# Mutating a nanobody against an SDR family oxidoreductase

Target, an SDR family oxidoreductase from Alphaproteobacteria: MPPCAALRASAYGVSKAALIQLTRNLAVEWGPSGIRVNSIAPGLIKTEFARELWEDPEWLEKIENRTPLRRIGTPEDIAGVALFLASDASAYVTGQVIVADGGELIS

Starting nanobody, numbered sequentially along its chain: QVQLQESGGGLVQAGGSLRVSCAASGRPLSLYTTAWFRQAPGKEREFLAAMLTDAILAYGDSVRGRFTISRDYAKNSVDLQLDGLRPEDTAVYYCAAIGRGSGSIRPGDYDYWGQGTQVTVSS

Co-folded model of the target and the binder:
């Protein structure tokens, strides 16, 4: 495996780790001021910009088969998580990255 | 240089809703941390919510789940939905921005500010 390919895989993982750590750091720093800090990590979302991908039936079938919820996500799925994080229902939630990917990451 | 313009303020009855918008010209707001503050007469500017790095959402607890921050890429704006408004929410609402990779709850740390939009909530 060439070193560049391994670094690219590690950079993707580091980028996610950096988001997690930054979210945690800000939550700790701003919590005493009454400010909650959270992030959303969406999976694959059906958008107009990704139309060429999700219109490919072979690609879509592979994604759906490996996603526990058996579907690609929508903007509405992500908006619901954002609403939860803005609301009193999450009043004790801070420093968290909410993965909204239909379970794909753990499958 | 980014220039910010707030809109959407006005007079509303208690219990009502407004959407205030922070539109930018010159640069895409996705290059910035964008925050909403408000200032009631005789008071200091109060942090309400911020969108950092497009993925991180920060909310103050003074508005207790009544305000929701969001981005509109088509309008190059960061909006704040104000629900369940009360007379105590009467204030000038300000949008502020600072380069992406920075962020603060303190007004003095922000480089760019809009002129503000007045929200008045009658009882």
């Amino acid at each position: 495996m060439p070193p560049c390919a391994a670094l690219r895989a590690s950079a993707y993982g580091v980028s996610k780790a950096a988001l997690i750590q930054l979210t945690r750091n800000l939550a700790v720093e701003w919590g005493p001021s009454g400010i909650r800090v959270n992030s959303i990590a969406p999976g694959l979302i059906k958008t107009e910009f990704a139309r060429e991908l999700w219109e490919d039936p072979e690609w879509l079938e592979k994604i759906e088969n490996r996603t526990p919820l058996r579907r690609i996500g929508t903007p509405e799925d992500i908006a619901g998580v954002a609403l939860f994080l803005a609301s009193d229902a999450s009043a004790y939630v801070t420093g968290q990255v909410i993965v909204a990917d239909g379970g794909e990451l753990i499958s | 240089q980014v220039q910010l313009q707030e809109s959407g303020g006005g007079l509303v009855q208690a219990g009502g809703s407004l959407r205030v918008s922070c539109a930018a010209s010159g640069r895409p707001l996705s290059l910035y941390t964008t925050a909403w503050f408000r200032q009631a007469p005789g008071k200091e500017r109060e942090f309400l919510a911020a969108m950092l790095t497009d993925a991180i959402l920060a909310y103050g607890d003074s508005v207790r789940g009544r305000f929701t921050i969001s981005r509109d890429y088509a309008k190059n704006s960061v909006d704040l939905q104000l629900d369940g408004l009360r007379p105590e929410d009467t204030a000038v609402y300000y949008c502020a921005a600072i380069g992406r990779g920075s962020g603060s709850i303190r007004p003095g740390d922000y480089d760019y500010w809009g002129q503000g939009t007045q929200v008045t909530v009658s009882s």

Every structure and binding outcome here comes from computation rather than experiment.

## A55→S/A58→W/Y59→E

Is A55→S/A58→W/Y59→E predicted to make the nanobody a weaker binder?

Result: Yes, much weaker, with no reliable pose. In the starting binder's CDR2, A55 rests on target L19 and A58 on target W30, while Y59 touches target A86 and forms a backbone hydrogen bond with target R36. Tryptophan may crowd the interface, and glutamate puts charge beside a nonpolar patch. The starting design remains the incumbent, the best so far.

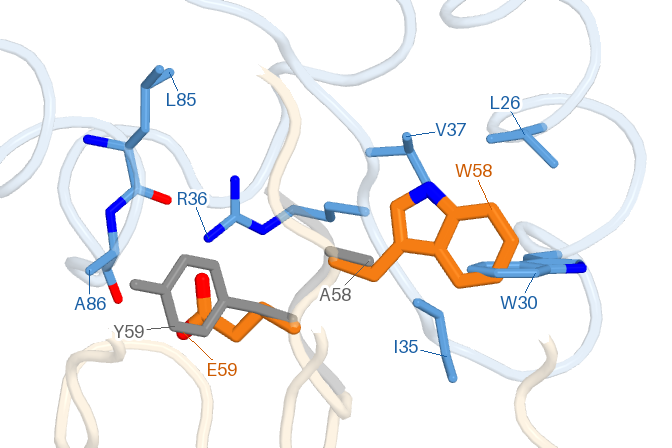
A58→W and Y59→E overlaid on the earlier pose near target W30, R36 and A86, with old side chains gray, new ones orange and target residues blue. Throughout, dashed lines are the polar contacts of just the one model drawn; the text counts only contacts that most of the models share.

## L52→V/L57→Y/I105→L

Would L52→V/L57→Y/I105→L tighten or loosen the modelled grip?

Result: Tighten it greatly. In CDR2, V52 keeps leucine's contact with target W30 and adds L26. Y57 retains the backbone bond to target N38 and also reaches I40. In CDR3, L105 touches target I35 as well as W30. Binder I56 also gains target S39, and binder S102 gains target L26. Broader hydrophobic packing plausibly explains the gain, though no mutation can be credited alone. All three carry forward in the new incumbent.

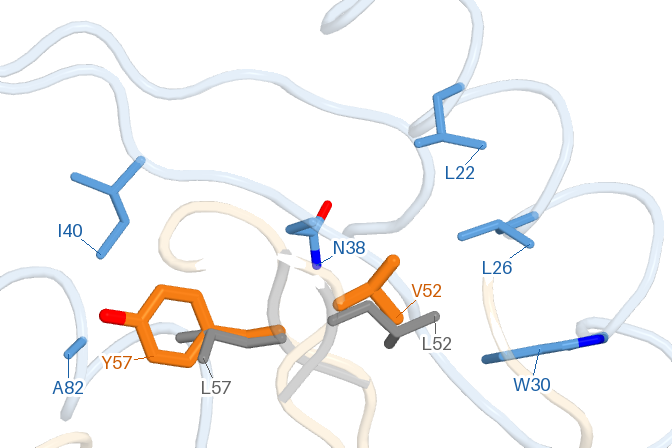
L57→Y and L52→V with target L26, W30, N38 and I40.

## I56→G/Y57→F/Y59→L

Is I56→G/Y57→F/Y59→L likely to strengthen predicted binding?

Result: No, it probably weakens it sharply, and the pose becomes uncertain. The incumbent's I56 lies against target L19, L22 and S39, packing that glycine cannot supply. Leucine removes the ring that Y59 sets against target L85 and A86. Y57→F deletes only a hydroxyl, but its own effect is hidden by the other changes.

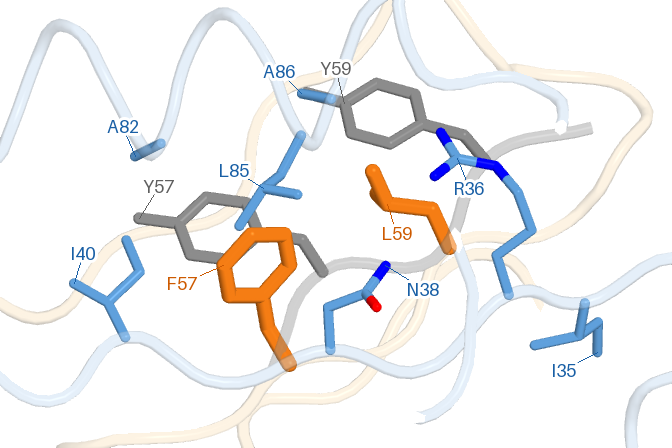
Y57→F and Y59→L with target N38, I40, L85 and A86.

## Y57→T/S104→G

Does Y57→T/S104→G gain or lose predicted affinity relative to the incumbent?

Result: It loses a great deal, and no dependable pose emerges. Threonine may be too short to cover target I40 as Y57 does. S104 only grazes target W30, so glycine gives up little contact, although it could make CDR3 more flexible.

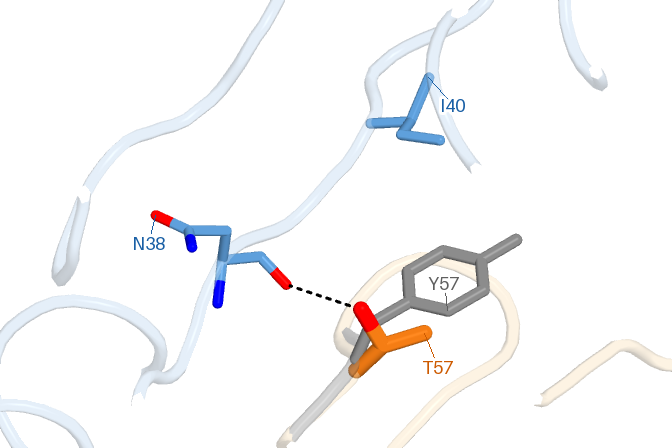
Y57→T with target N38 and I40.

## V52→P/S102→D/L105→R

True or false: V52→P/S102→D/L105→R is expected to bind less tightly than the incumbent.

Result: True, far less tightly, with no settled pose. The original residues cover a hydrophobic patch: V52 meets target L26 and W30, S102 meets L26, and L105 meets W30 and I35. Burying charged aspartate and arginine there is probably costly, and proline may distort CDR2.

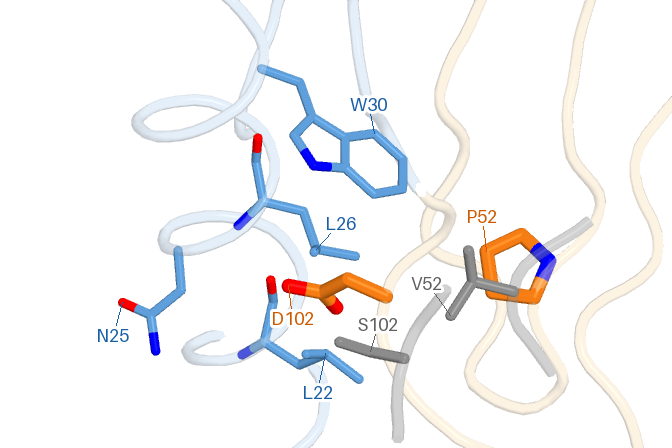
S102→D and V52→P overlaid on the earlier pose near target L22, L26 and W30.

## A55→P/Y57→M/S104→T

Is A55→P/Y57→M/S104→T likely to gain or lose affinity in the model?

Result: Likely to lose heavily, though it still docks. P55 touches target L19 as alanine does, but proline has no amide hydrogen, and the incumbent's backbone bond from A55 to target I40 disappears. M57 keeps the contacts with target N38 and I40, and T104 still only brushes target W30. Binder Y59 loses target L85. The missing backbone bond is a plausible contributor, suggesting that main-chain pairing matters here.

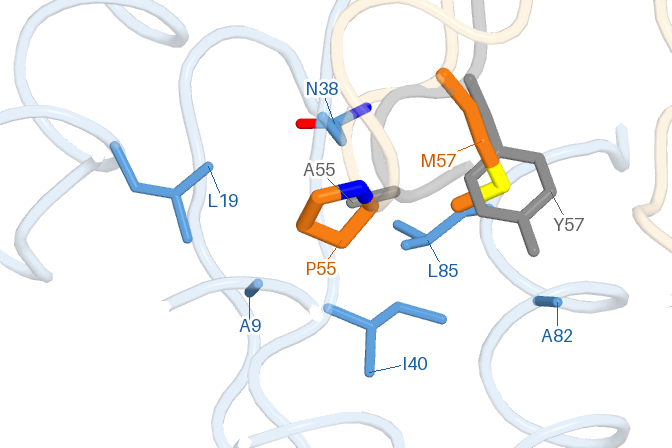
Y57→M and A55→P with target L19, N38 and I40.

## A55→S/Y57→P/Y59→R

Does A55→S/Y57→P/Y59→R make for a weaker binder in the prediction?

Result: Yes, far weaker, and it cannot be placed reliably. The incumbent's A55, Y57 and Y59 bond through their backbones to target I40, N38 and R36, like a strand joining a sheet. Proline could interrupt that pairing, while serine and arginine bring polarity to the nonpolar surfaces of target L19 and L85.

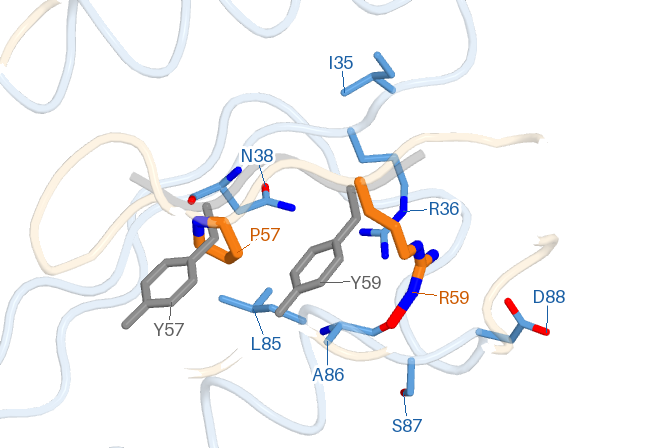
Y59→R and Y57→P with target R36, N38, L85 and A86.

## Y59→F/S104→D

Would Y59→F/S104→D tighten or loosen the predicted hold on the target?

Result: Tighten it. F59 keeps tyrosine's backbone bond to target R36 and its packing on L85 and A86, so the hydroxyl looks dispensable. D104 sits near target E29, a like-charge pairing that should be unfavorable.

Elsewhere in CDR3, the backbone of G103 now hydrogen-bonds to target W30, and binder R106 leans on the same tryptophan. Meanwhile, binder A58, T68 and S102 lose their packing on target W30, A86 and L26, respectively. A better-seated CDR3 may outweigh these costs, but neither mutation is tested alone. Both carry forward in the new incumbent.

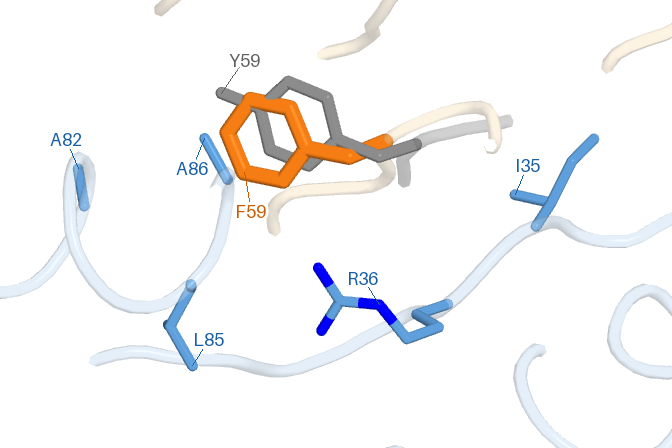
Y59→F with target R36, L85 and A86.

## A58→I/G103→I

Is A58→I/G103→I expected to strengthen binding?

Result: No, it probably weakens it severely, leaving no trustworthy pose. A58 now only skims target I35, R36 and V37, but light contact need not mean room for isoleucine. At 103, a branched side chain may disfavor the loop shape that lets glycine bond to target W30.

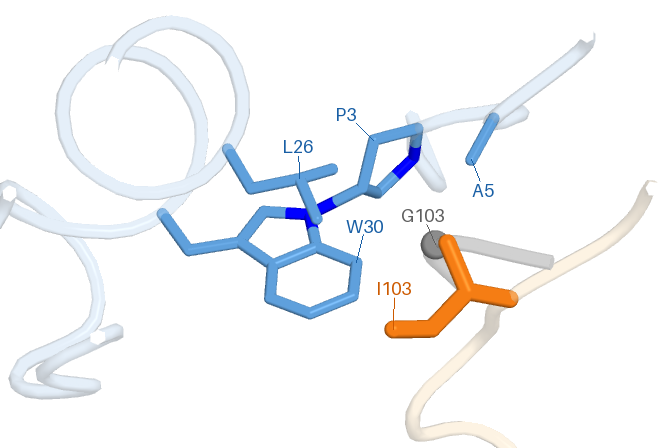
G103→I with target L26 and W30.

## Y57→L/A58→L/L105→V

Compared with the incumbent, does Y57→L/A58→L/L105→V gain or lose computed affinity?

Result: It loses substantially, and its placement is uncertain. Y57 now spans target I40 and A82, and reverting to leucine may give up that reach. Valine shortens the side chain covering target W30 and I35, while L58 adds bulk beside the paired backbones. All three replacements are hydrophobic, so shape appears to matter too.

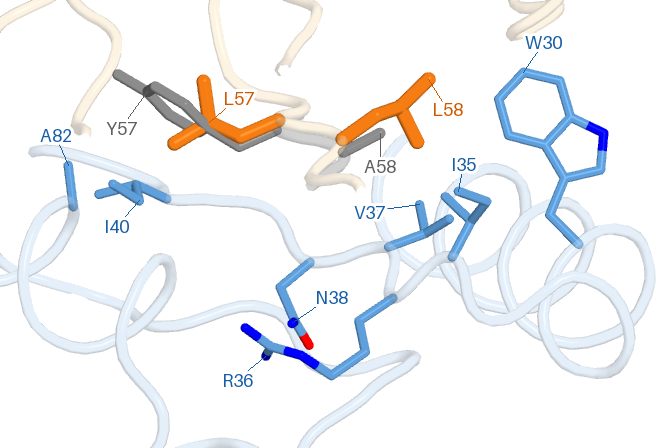
Y57→L and A58→L with target V37, N38, I40 and A82.

## A55→V/I56→L/A58→L

True or false: A55→V/I56→L/A58→L binds less tightly than the incumbent in the model.

Result: True, by a wide margin, with no convincing pose. Valine and leucine enlarge the alanines facing target L19 and the I35–V37 stretch. I56→L moves a branch point against target L19, L22 and S39. These modest changes may together disrupt a snug fit, but the old contacts do not identify the cause.

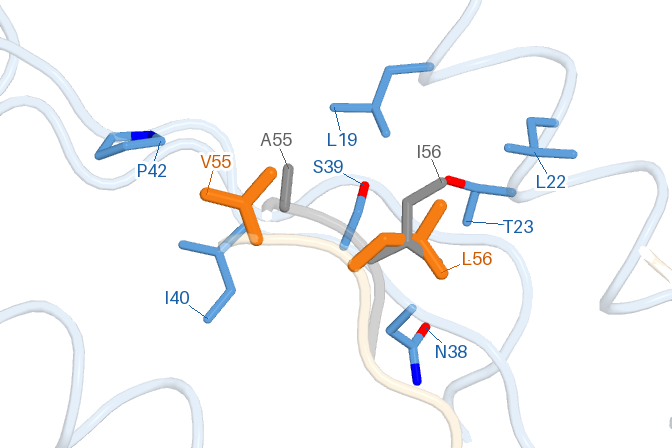
I56→L and A55→V with target L19, L22, S39 and I40.

## V52→I/Y57→W/G103→N

Should V52→I/Y57→W/G103→N be expected to gain or lose affinity?

Result: Likely neither; predicted affinity roughly holds. I52 touches target L26 and W30, whereas the incumbent's valine now touches only L26. W57 preserves the contacts with target N38 and I40 but not A82. N103 makes no stable contact, and the backbone bond to target W30 comes from binder L105 instead.

Binder F47 and A58 gain packing on target W30, while binder R106 loses it and L105 leaves target I35. Gains and losses seem to cancel, and the incumbent stays.

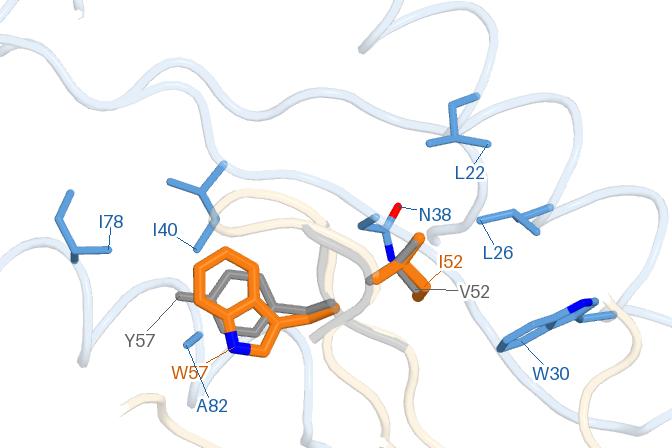
Y57→W and V52→I with target L26, W30, I40 and A82.

## A58→G/F59→L

Is the A58→G/F59→L nanobody predicted to be a weaker binder?

Result: Yes, markedly weaker, without a reliable pose. Glycine removes A58's light contact with target I35, R36 and V37 and may loosen the segment that pairs with the target. Leucine may cover target L85 and A86 less well than the flat ring of F59.

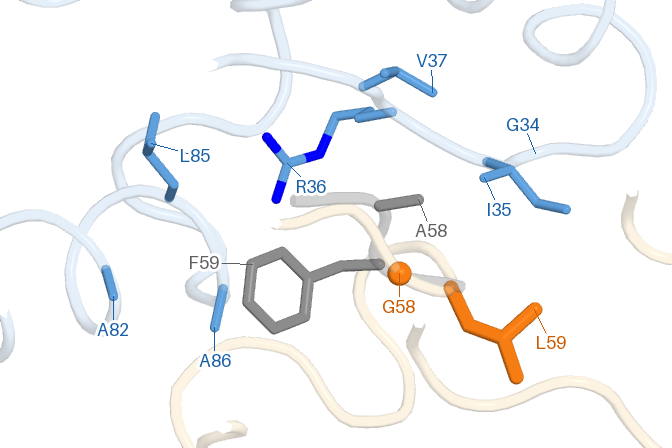
F59→L and A58→G overlaid on the earlier pose near target R36, V37, L85 and A86.

## Y57→N/F59→L

Would Y57→N/F59→L tighten or loosen the computed grip?

Result: Loosen it greatly, leaving the pose unresolved. Both rings over target I40, A82, L85 and A86 are removed, and polar asparagine is a poor match for that surface. The backbone could in principle still bond to target N38 and R36, which suggests that the pairing needs side-chain support.

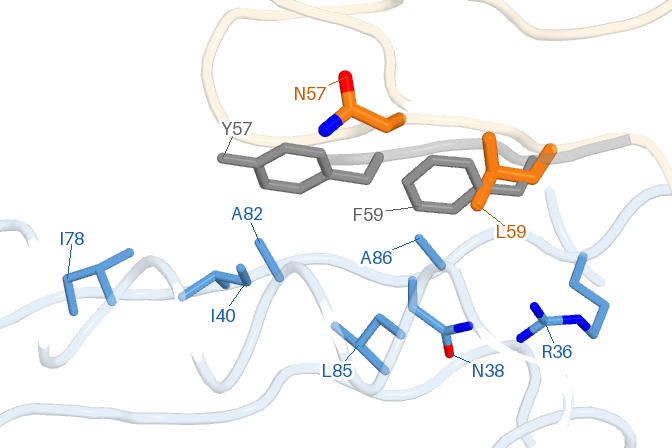
F59→L and Y57→N with target I40, A82, L85 and A86.

## V52→Y/I56→M/L105→T

Is V52→Y/I56→M/L105→T likely to improve modelled binding?

Result: No, it probably weakens it considerably, and no clear pose forms. Tyrosine may be too large for V52's place against target L26. Methionine trades I56's compact shape for a flexible chain beside target L19 and L22. Threonine offers target W30 and I35 less nonpolar surface than L105 does.

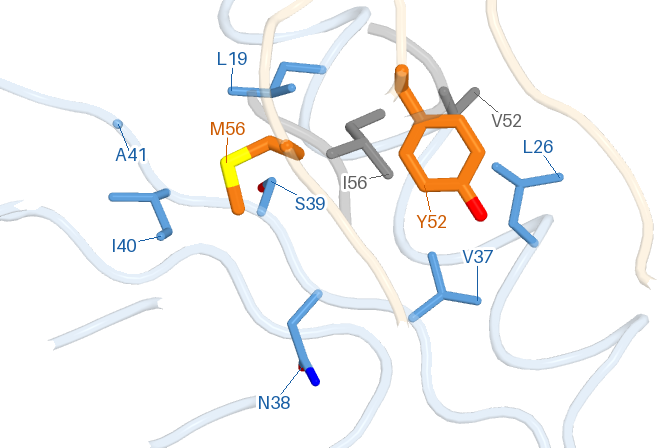
I56→M and V52→Y overlaid on the earlier pose near target L19, L26 and S39.

## A55→R/Y57→L/A58→L

Does A55→R/Y57→L/A58→L gain or lose predicted affinity against the incumbent?

Result: It loses a large amount and finds no dependable pose. Arginine puts bulk and charge where A55 meets target L19. Leucine at 57 removes the ring over target I40 and A82, and leucine at 58 may crowd the target strand around V37.

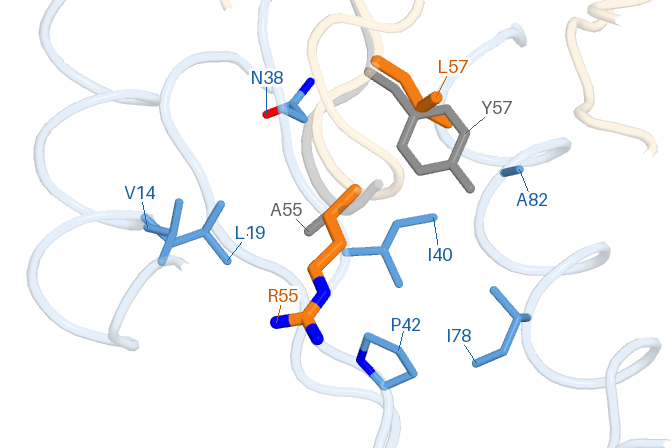
Y57→L and A55→R with target L19, I40 and A82.

## What this target wants from a binder

The best design overall carries L52→V/L57→Y/Y59→F/S104→D/I105→L. It is predicted to bind far better than the start, with a confidently modelled interface.

Final sequence: QVQLQESGGGLVQAGGSLRVSCAASGRPLSLYTTAWFRQAPGKEREFLAAMVTDAIYAFGDSVRGRFTISRDYAKNSVDLQLDGLRPEDTAVYYCAAIGRGSGDLRPGDYDYWGQGTQVTVSS

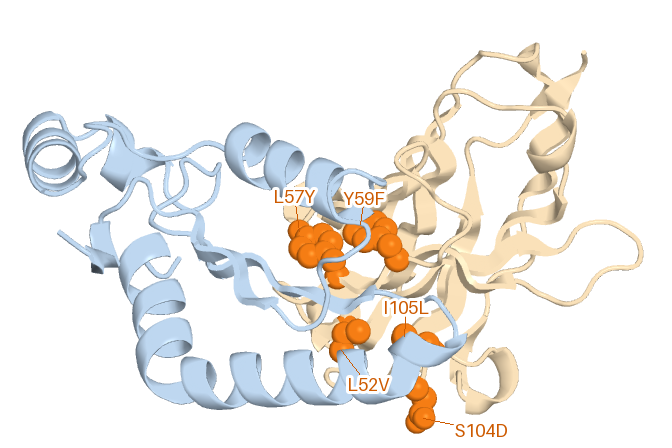
The final complex, with the target pale blue, the binder pale orange and side chains that differ from the start as orange spheres.

The predictions favor a CDR2 whose backbone at 55, 57 and 59 pairs with target I40, N38 and R36. They favor aromatic side chains at 57 and 59: tyrosine, or perhaps tryptophan, over target I40, and phenylalanine or tyrosine over L85 and A86. Keep alanine at 55 and 58, and isoleucine at 56 against target L19 and L22.

Around target L26, W30 and I35, the models prefer valine or isoleucine at binder 52 and leucine at 105, with binder G103 and R106 also engaging W30. The framework extends the interface: F47 meets target I35, D61 and G65 form backbone bonds with target G34 and A86, R64 makes a salt bridge with target D88, and Y73 rests on target F49.

The predictions argue against proline or glycine in the pairing segment, extra bulk at 55 or 58, loss of the aromatic rings, and charge on the hydrophobic patches. Because every candidate combines mutations, these single-position preferences remain inferences.